The target is an HPr family phosphocarrier protein from a Planctomycetota bacterium.

Target sequence: MSEEVQAEVVLKNKYGLHARPATLIAQTAKPFRSTISLEKDGTRVDAKSIFGMLTLAAESGSRLIITARGEDASEAVARLSEVIESFDVDD

Starting minibinder: SLSPAERRLYRRLIRELERIKAKLDALAAAGVDPDDPDNPAVQTLMREFGRTIRHIDPNFPPIPVPLKILQRLVSVAIDMTREALQ

Co-folded model of the target and the binder:
Amino acid sequence: MSEEVQAEVVLKNKYGLHARPATLIAQTAKPFRSTISLEKDGTRVDAKSIFGMLTLAAESGSRLIITARGEDASEAVARLSEVIESFDVDD
Amino acid sequence: SLSPAERRLYRRLIRELERIKAKLDALAAAGVDPDDPDNPAVQTLMREFGRTIRHIDPNFPPIPVPLKILQRLVSVAIDMTREALQ
């Protein structure tokens, strides 16, 4: 049974969603079997795609929605929320 | 570390990315609006970028972006590919 799980996070790090945070998000997301998306202002991209996430151009303070669908969706959302909330403020 | 086949692929990717960068530089010099998300020439180069980058980012979406964003994506891709070779 697959289900859809969502969470909202706020990007707190100084330089927003640049290559390093995007790489960490993608690395975190890839082992999960769920499809996982990251959304800003109505634009939805695959959280397993570094360059997809960079297209969001999300700045510090941006509200992002994590959506996962699949058997490990709850764990995926929880893990990605934790990673994003733990970004170094000065990064 | 990279196999010989992977190193050959990454060198090819850099050459393709540099060609895309040169075309983007030409569009900028021609006065294409860096903020216009719908410029057809930029969208053509975005598709070229997508085909090239799928070797290392297979989930890359076909989302239209302005010239300035595509320039940034190409620059990051070149840097990441060069770093992986070294």

All structures and outcomes described here are computed predictions, and none is a laboratory measurement.

The D57Y/M80L mutant's predicted grip on the target is far looser than that of the starting binder, which remains the baseline. The binder's loop residue Asp57 hydrogen-bonds to target Ser49 and to the backbone of target Ile50 and Phe51, at the start of a helix where a negative charge is generally welcome. Tyr57 only rests against that phenylalanine. In binder helix 3, Leu80 keeps methionine's contact with target Phe51 and adds Ile50, so the lost hydrogen bonds are the likelier cause.

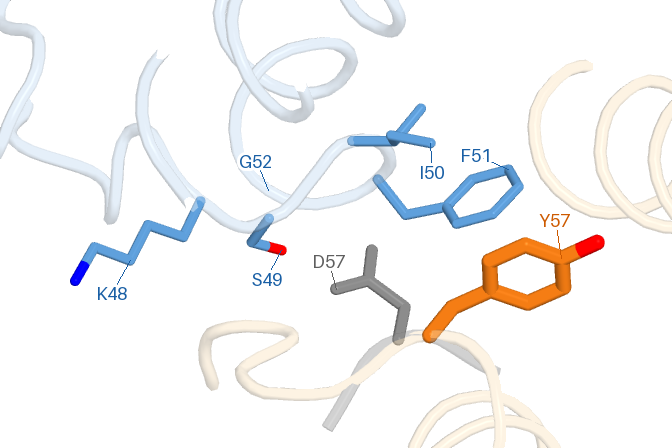
D57Y beside target Lys48, Ser49, Ile50, Phe51 and Gly52, with the old side chain gray, the new one orange and the target's residues blue. Each close-up shows one of several predicted models, with close polar atoms joined by dashes; a bond that most other predictions lack is treated as absent in the text.

If L17F/R47L/P61E is tested, it is expected to come out ahead of the baseline. Binder positions 17 and 47, in helices 1 and 2, make no steady target contact before or after. In the loop, Pro61 lies against target Gly52, and Glu61 gives up that contact. The interface does not explain the gain, and all three mutations are carried forward.

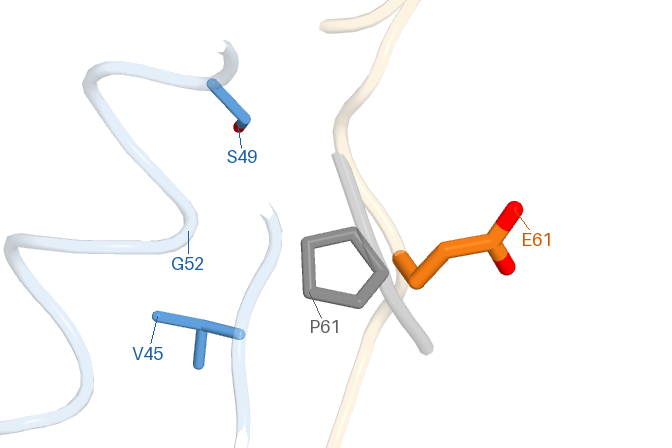
P61E with target Val45, Ser49 and Gly52.

For D57L/F60Q/I63F, the predicted binding verdict is strongly unfavorable. The mutant has no reliable placement on the target, so only the old contacts can guide an explanation. Leucine cannot make the hydrogen bonds of binder Asp57, and glutamine replaces the Phe60 ring that covers target Phe51 and Gly52. Phenylalanine also adds bulk where binder Ile63 meets target Thr55. Any of these loop changes could contribute.

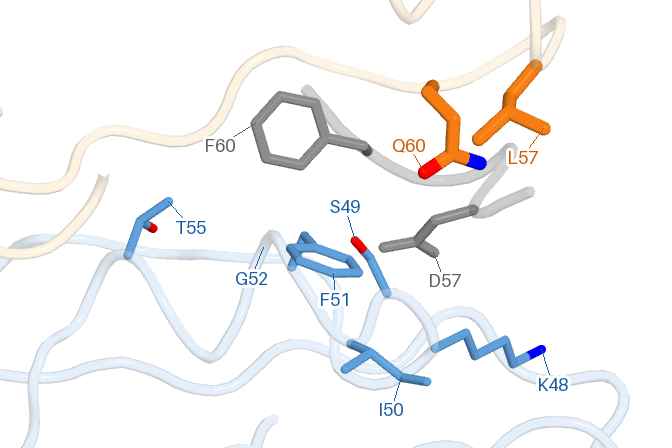
D57L and F60Q laid onto the baseline pose, with target Lys48 through Gly52 and Thr55.

Consider D57S/R72Y/A77K, which is predicted to worsen binding greatly. No dependable complex emerges. In the binder, serine is shorter than Asp57 and lacks its charge, while lysine puts a long, charged side chain where Ala77 of helix 3 sits against target Phe51. Both seem more likely culprits than the change at binder Arg72, which has no steady target contact.

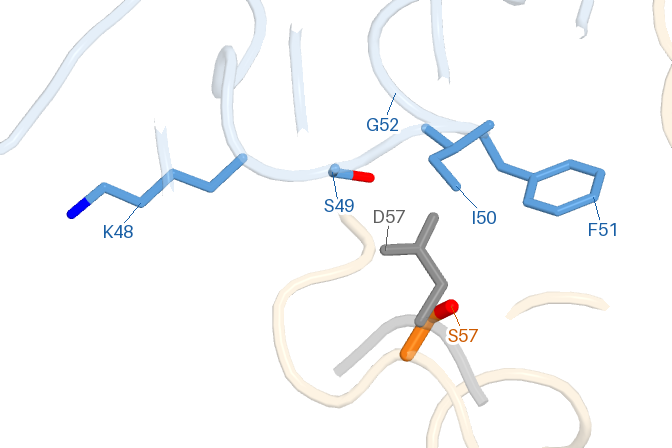
D57S superposed on the baseline pose, near target Lys48 through Gly52.

Per the model, binding after F60W/L73F moves sharply downward. Binder Trp60 still touches target Phe51 but loses the contact phenylalanine had with target Gly52. In helix 3, Phe73 meets the same target residues as leucine: Phe51, Leu54 and Thr55. Nearby, binder Ala77 comes away from target Phe51, which suggests that the larger side chains crowd a snug pocket.

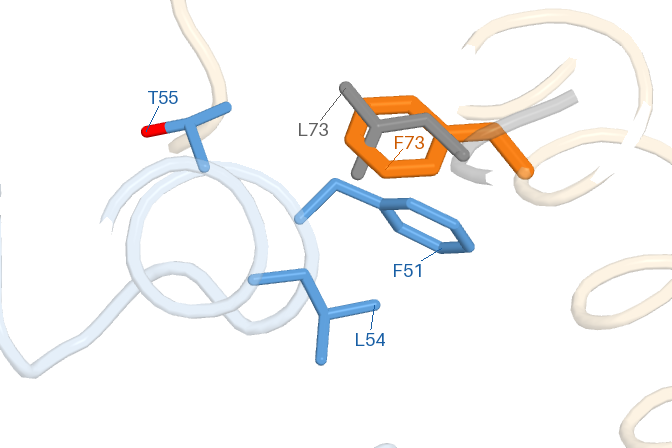
L73F with target Phe51, Leu54 and Thr55.

The D57E/F60H mutant's modelled hold on the target is much weaker than the baseline's. Binder Glu57 keeps the charge and the hydrogen bonds to target Ser49 and the Ile50 backbone, but loses its bond and packing with target Phe51. His60 retains the contact with target Phe51 and drops Gly52. Binder Asn59 also lets go of target Asp46, Lys48 and Ser49, so the longer acid or the more polar ring may be unsettling the loop.

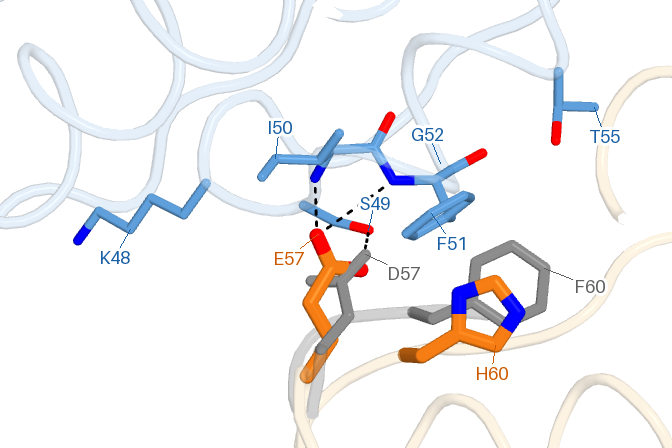
D57E and F60H beside target Lys48 through Gly52 and Thr55.

If F49L/D57Q/A77Y is tested, it is predicted to fall far behind the baseline. Its position on the target is uncertain. Binder Phe49, in helix 2, and Ala77 both flank target Phe51, and the mutant shrinks the first while greatly enlarging the second. Gln57 is also longer than aspartate and neutral. Both the pocket and the neighboring hydrogen bonds may suffer.

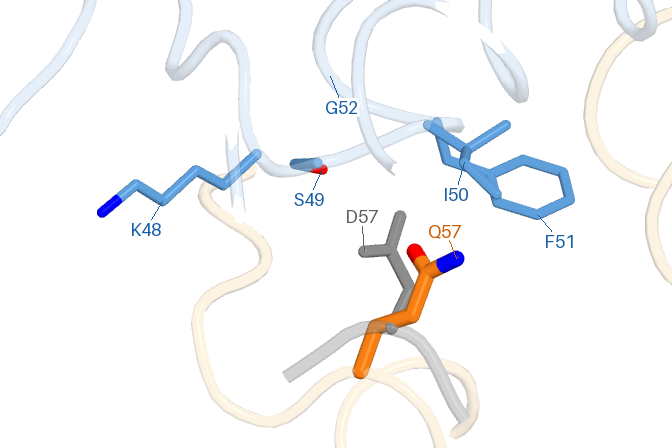
D57Q laid onto the baseline pose, with target Lys48 through Gly52.

Looking at F49Y/I53L/M80K, the computed verdict on binding is very unfavorable. The model cannot settle on a bound arrangement. All three original binder residues pack against target Phe51, with Phe49 and Ile53 reaching from helix 2 and Met80 from helix 3. Adding a hydroxyl, shifting a branch point and introducing a charge plausibly spoil this nonpolar enclosure.

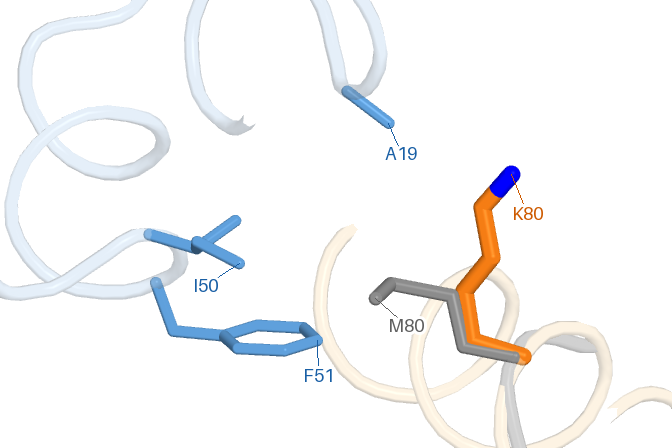
M80K overlaid on the baseline pose, with target Ala19, Ile50 and Phe51.

Consider I63R/R72N, which improves predicted binding. In the binder's loop, Ile63 merely rests on target Thr55. Arg63 hydrogen-bonds to both the side chain and backbone of that threonine and reaches across to target Thr43 on a strand. Binder Ile69 also gains contact with target Thr55, while position 72 stays clear of the target. Arginine's long reach and hydrogen-bond donors probably suit this polar edge, although its effect is not isolated. Both mutations join the baseline.

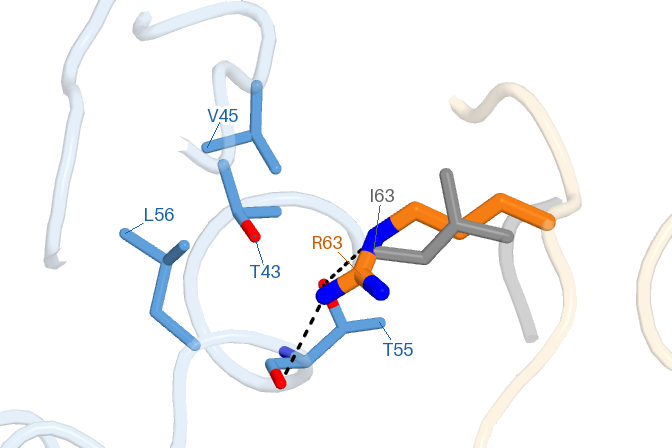
I63R with target Thr43, Val45, Thr55 and Leu56.

In the model, binding after D57S/L73H/M80Y drops steeply. The binder sits differently on the target. Ser57 loses aspartate's hydrogen bonds and ends up against target Thr55. His73 leaves target Phe51 and Thr55, touching target His18 and Leu54, while Tyr80 still meets target Phe51 as methionine did. Changing the polar anchor and the pocket together probably removes what holds the original orientation.

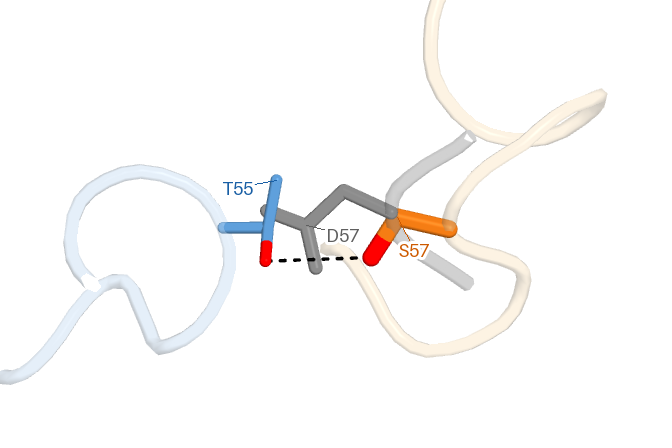
D57S and target Thr55, with the old binder laid onto the new pose.

The I53W/R63Q mutant's grip is predicted to be far looser than the baseline's. It has no trustworthy docked structure. Tryptophan is much bulkier than binder Ile53 and may not fit beside target Phe51. Gln63 is shorter than arginine and may fail to reach target Thr43 and Thr55.

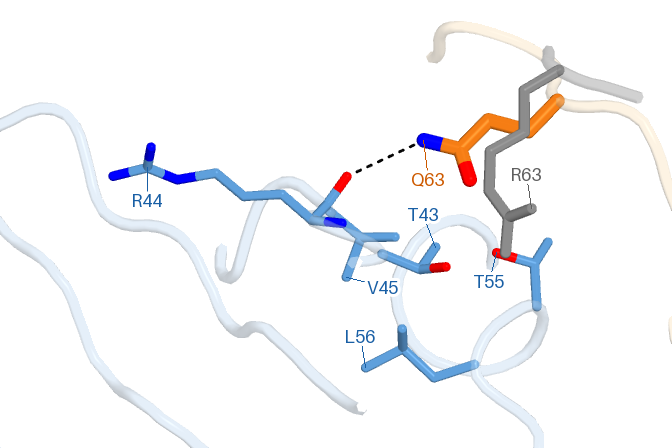
R63Q with target Thr43, Arg44, Val45, Thr55 and Leu56.

If D57E/R63N/L73A is tested, it is expected to trail the baseline by a wide margin. Here binder Glu57 keeps all of aspartate's hydrogen bonds. Asn63 loses arginine's bonds and only grazes target Thr43, Val45 and Thr55. Ala73 gives up target Leu54 and Thr55 and hardly reaches Phe51. Binder Met46 and Phe60 gain contact with target Thr55, but binder Asn59 leaves target Lys48 and Ser49. The shortened side chains and a shifted loop could both contribute.

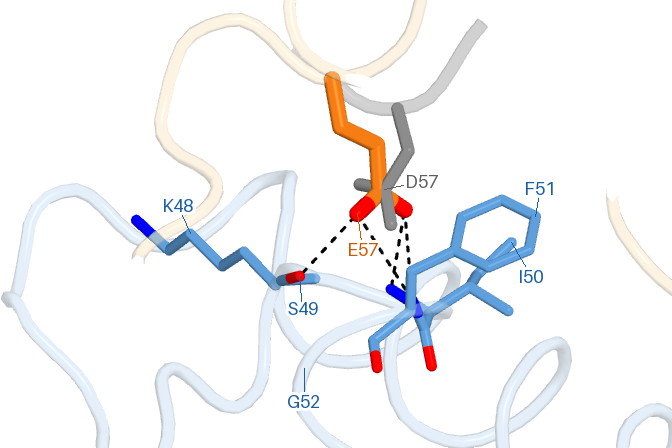
D57E with target Lys48 through Gly52.

For D57N/V76I, the modelled binding verdict is strongly unfavorable. Binder Asn57 reproduces aspartate's contacts, and Ile76 in helix 3 packs against target Phe51 and Leu54 just as valine does. Binder Arg63 shifts its packing from target Thr43 to Thr55, and binder Ile69 loses that threonine. These small changes hardly explain so large a drop. The missing charge at the start of the target helix may matter, as may isoleucine's extra bulk.

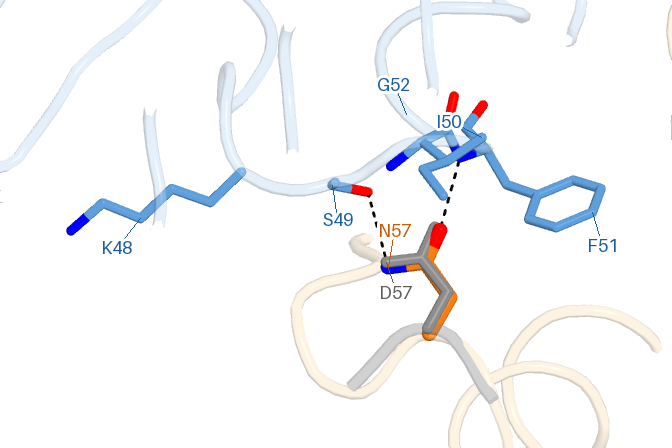
D57N beside target Lys48 through Gly52.

Consider F49Y/N59I, which is expected to worsen binding. Binder Tyr49 only brushes target Phe51, where phenylalanine packed against it. In the loop, Ile59 keeps asparagine's contacts with target Lys48 and Ser49 and adds Asp46, but a nonpolar side chain is probably a poor match for these polar residues. Binder Arg63 gains packing on target Thr55 as binder Ile69 loses it.

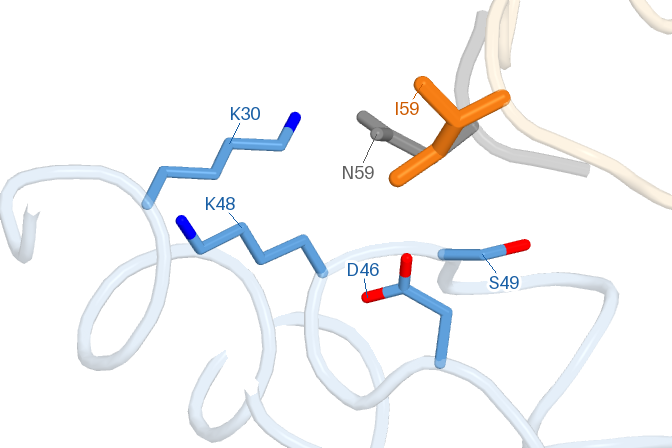
N59I with target Lys30, Asp46, Lys48 and Ser49.

According to the model, binding after F49D/L73A/M80Q moves far downward. No convincing complex forms in the prediction. Binder Phe49, Leu73 and Met80 all help surround target Phe51. Replacing them with an acid, a small methyl group and an amide likely leaves that ring with too little nonpolar surface to rest on.

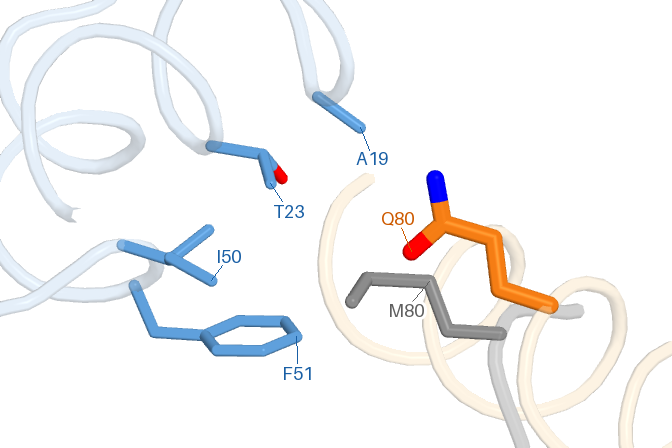
M80Q laid onto the baseline pose, with target Ala19, Thr23, Ile50 and Phe51.

The V32E/R63D/I69T mutant's computed grip is looser than the baseline's. Binder Asp63, short and opposite in charge to arginine, makes no steady target contact. In helix 3, Ile69 packs against target Thr55 and Ala57, whereas Thr69 just skims Thr55. Binder loop position 32 has no steady contact either way, so the loss probably comes from uncovering the area around target Thr55.

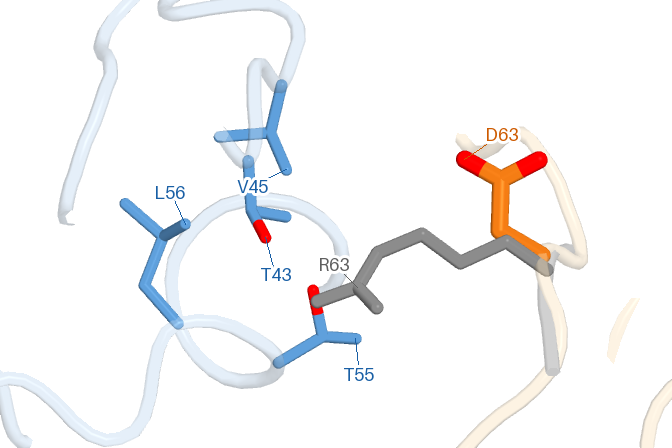
R63D with target Thr43, Val45, Thr55 and Leu56.

If D57Y/R63H is tested, it is predicted to land far behind the baseline. Binder Tyr57 again loses aspartate's hydrogen bonds and touches only target Phe51, and binder Asn59 leaves target Lys48. His63 retains a hydrogen bond to the target Thr55 side chain, but not arginine's backbone bond or its contact with target Thr43. Both polar attachments appear weakened.

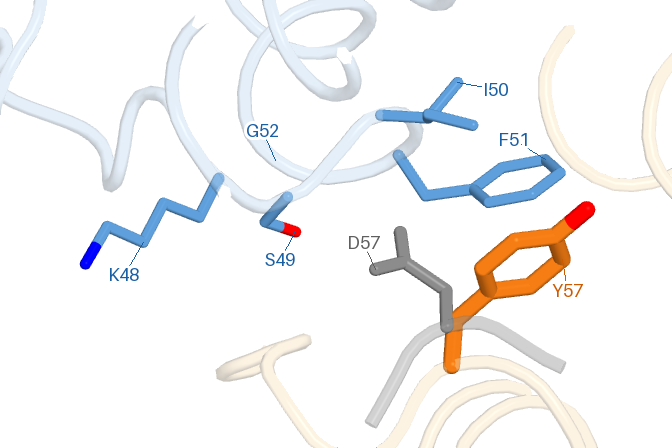
D57Y beside target Lys48 through Gly52.

Looking at F60Y/R63V, the predicted verdict on binding is unfavorable. Binder Tyr60 covers target Phe51 and Gly52 as phenylalanine does. Val63 cannot make arginine's hydrogen bonds and scarcely reaches target Thr55, which binder Ile69 also stops touching. The contacts point toward position 63, though the added hydroxyl may have a cost too.

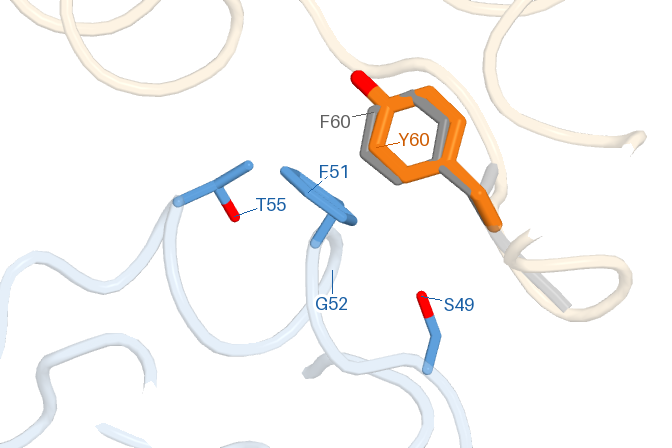
F60Y with target Ser49, Phe51, Gly52 and Thr55.

Consider I53M/R63K/A77P, which greatly worsens predicted binding. The model gives it no reliable binding mode. Proline at binder position 77 may distort helix 3 right beside target Phe51, and Met53 changes the shape of another wall of that pocket. Lys63 keeps the positive charge but lacks the forked tip with which arginine can engage target Thr55.

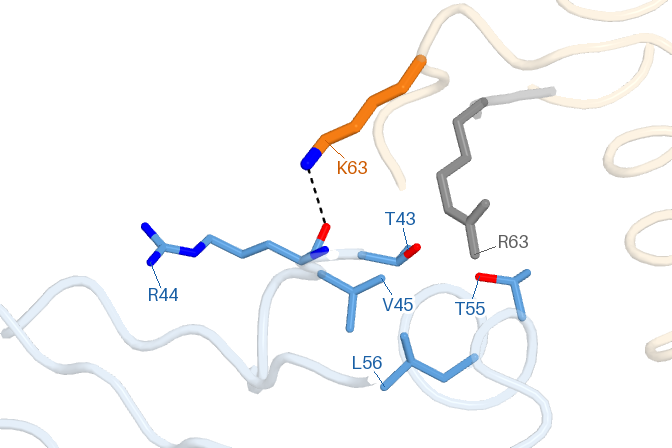
R63K superposed on the baseline pose, with target Thr43, Arg44, Val45, Thr55 and Leu56.

The best design overall carries L17F, R47L, P61E, I63R and R72N. It is predicted to bind far better than the starting minibinder, and its interface is modelled with confidence.

Final sequence: SLSPAERRLYRRLIREFERIKAKLDALAAAGVDPDDPDNPAVQTLMLEFGRTIRHIDPNFEPRPVPLKILQNLVSVAIDMTREALQ

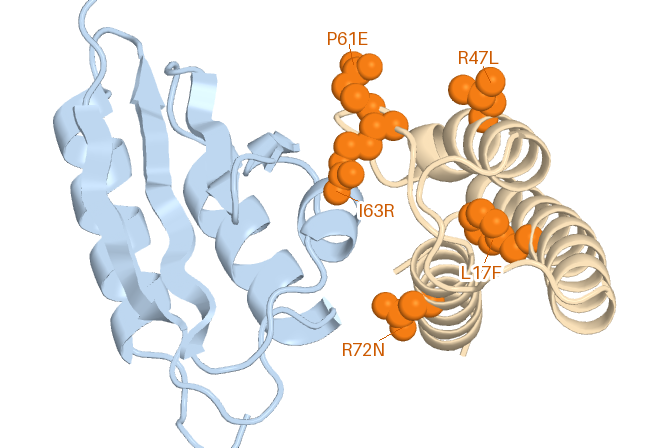
The whole final complex, with the target pale blue, the binder pale orange and the side chains that differ from the start as orange spheres.

The predictions favor a close-fitting nonpolar pocket around target Phe51, built from binder Phe49, Ile53, Phe60, Leu73, Val76, Ala77 and Met80. Phe60 also covers target Gly52, and Leu73 and Val76 extend the packing to target Leu54.

Beside the pocket, they favor a short acid, binder Asp57, bonded to target Ser49 and the backbone of Ile50 and Phe51, with polar binder Asn59 against target Lys48 and Ser49. Every mutant that replaces Asp57 fares far worse in the model, even those with glutamate or asparagine. Around target Thr55, the preferred arrangement is a long hydrogen-bond donor, binder Arg63, supported by nonpolar binder Val65, Ile69 and Leu73.

Because every mutant combines several changes, these preferences are inferences. They argue against replacing Asp57, putting charges or bulkier rings in the pocket, hollowing it out, placing proline in helix 3 and shortening Arg63.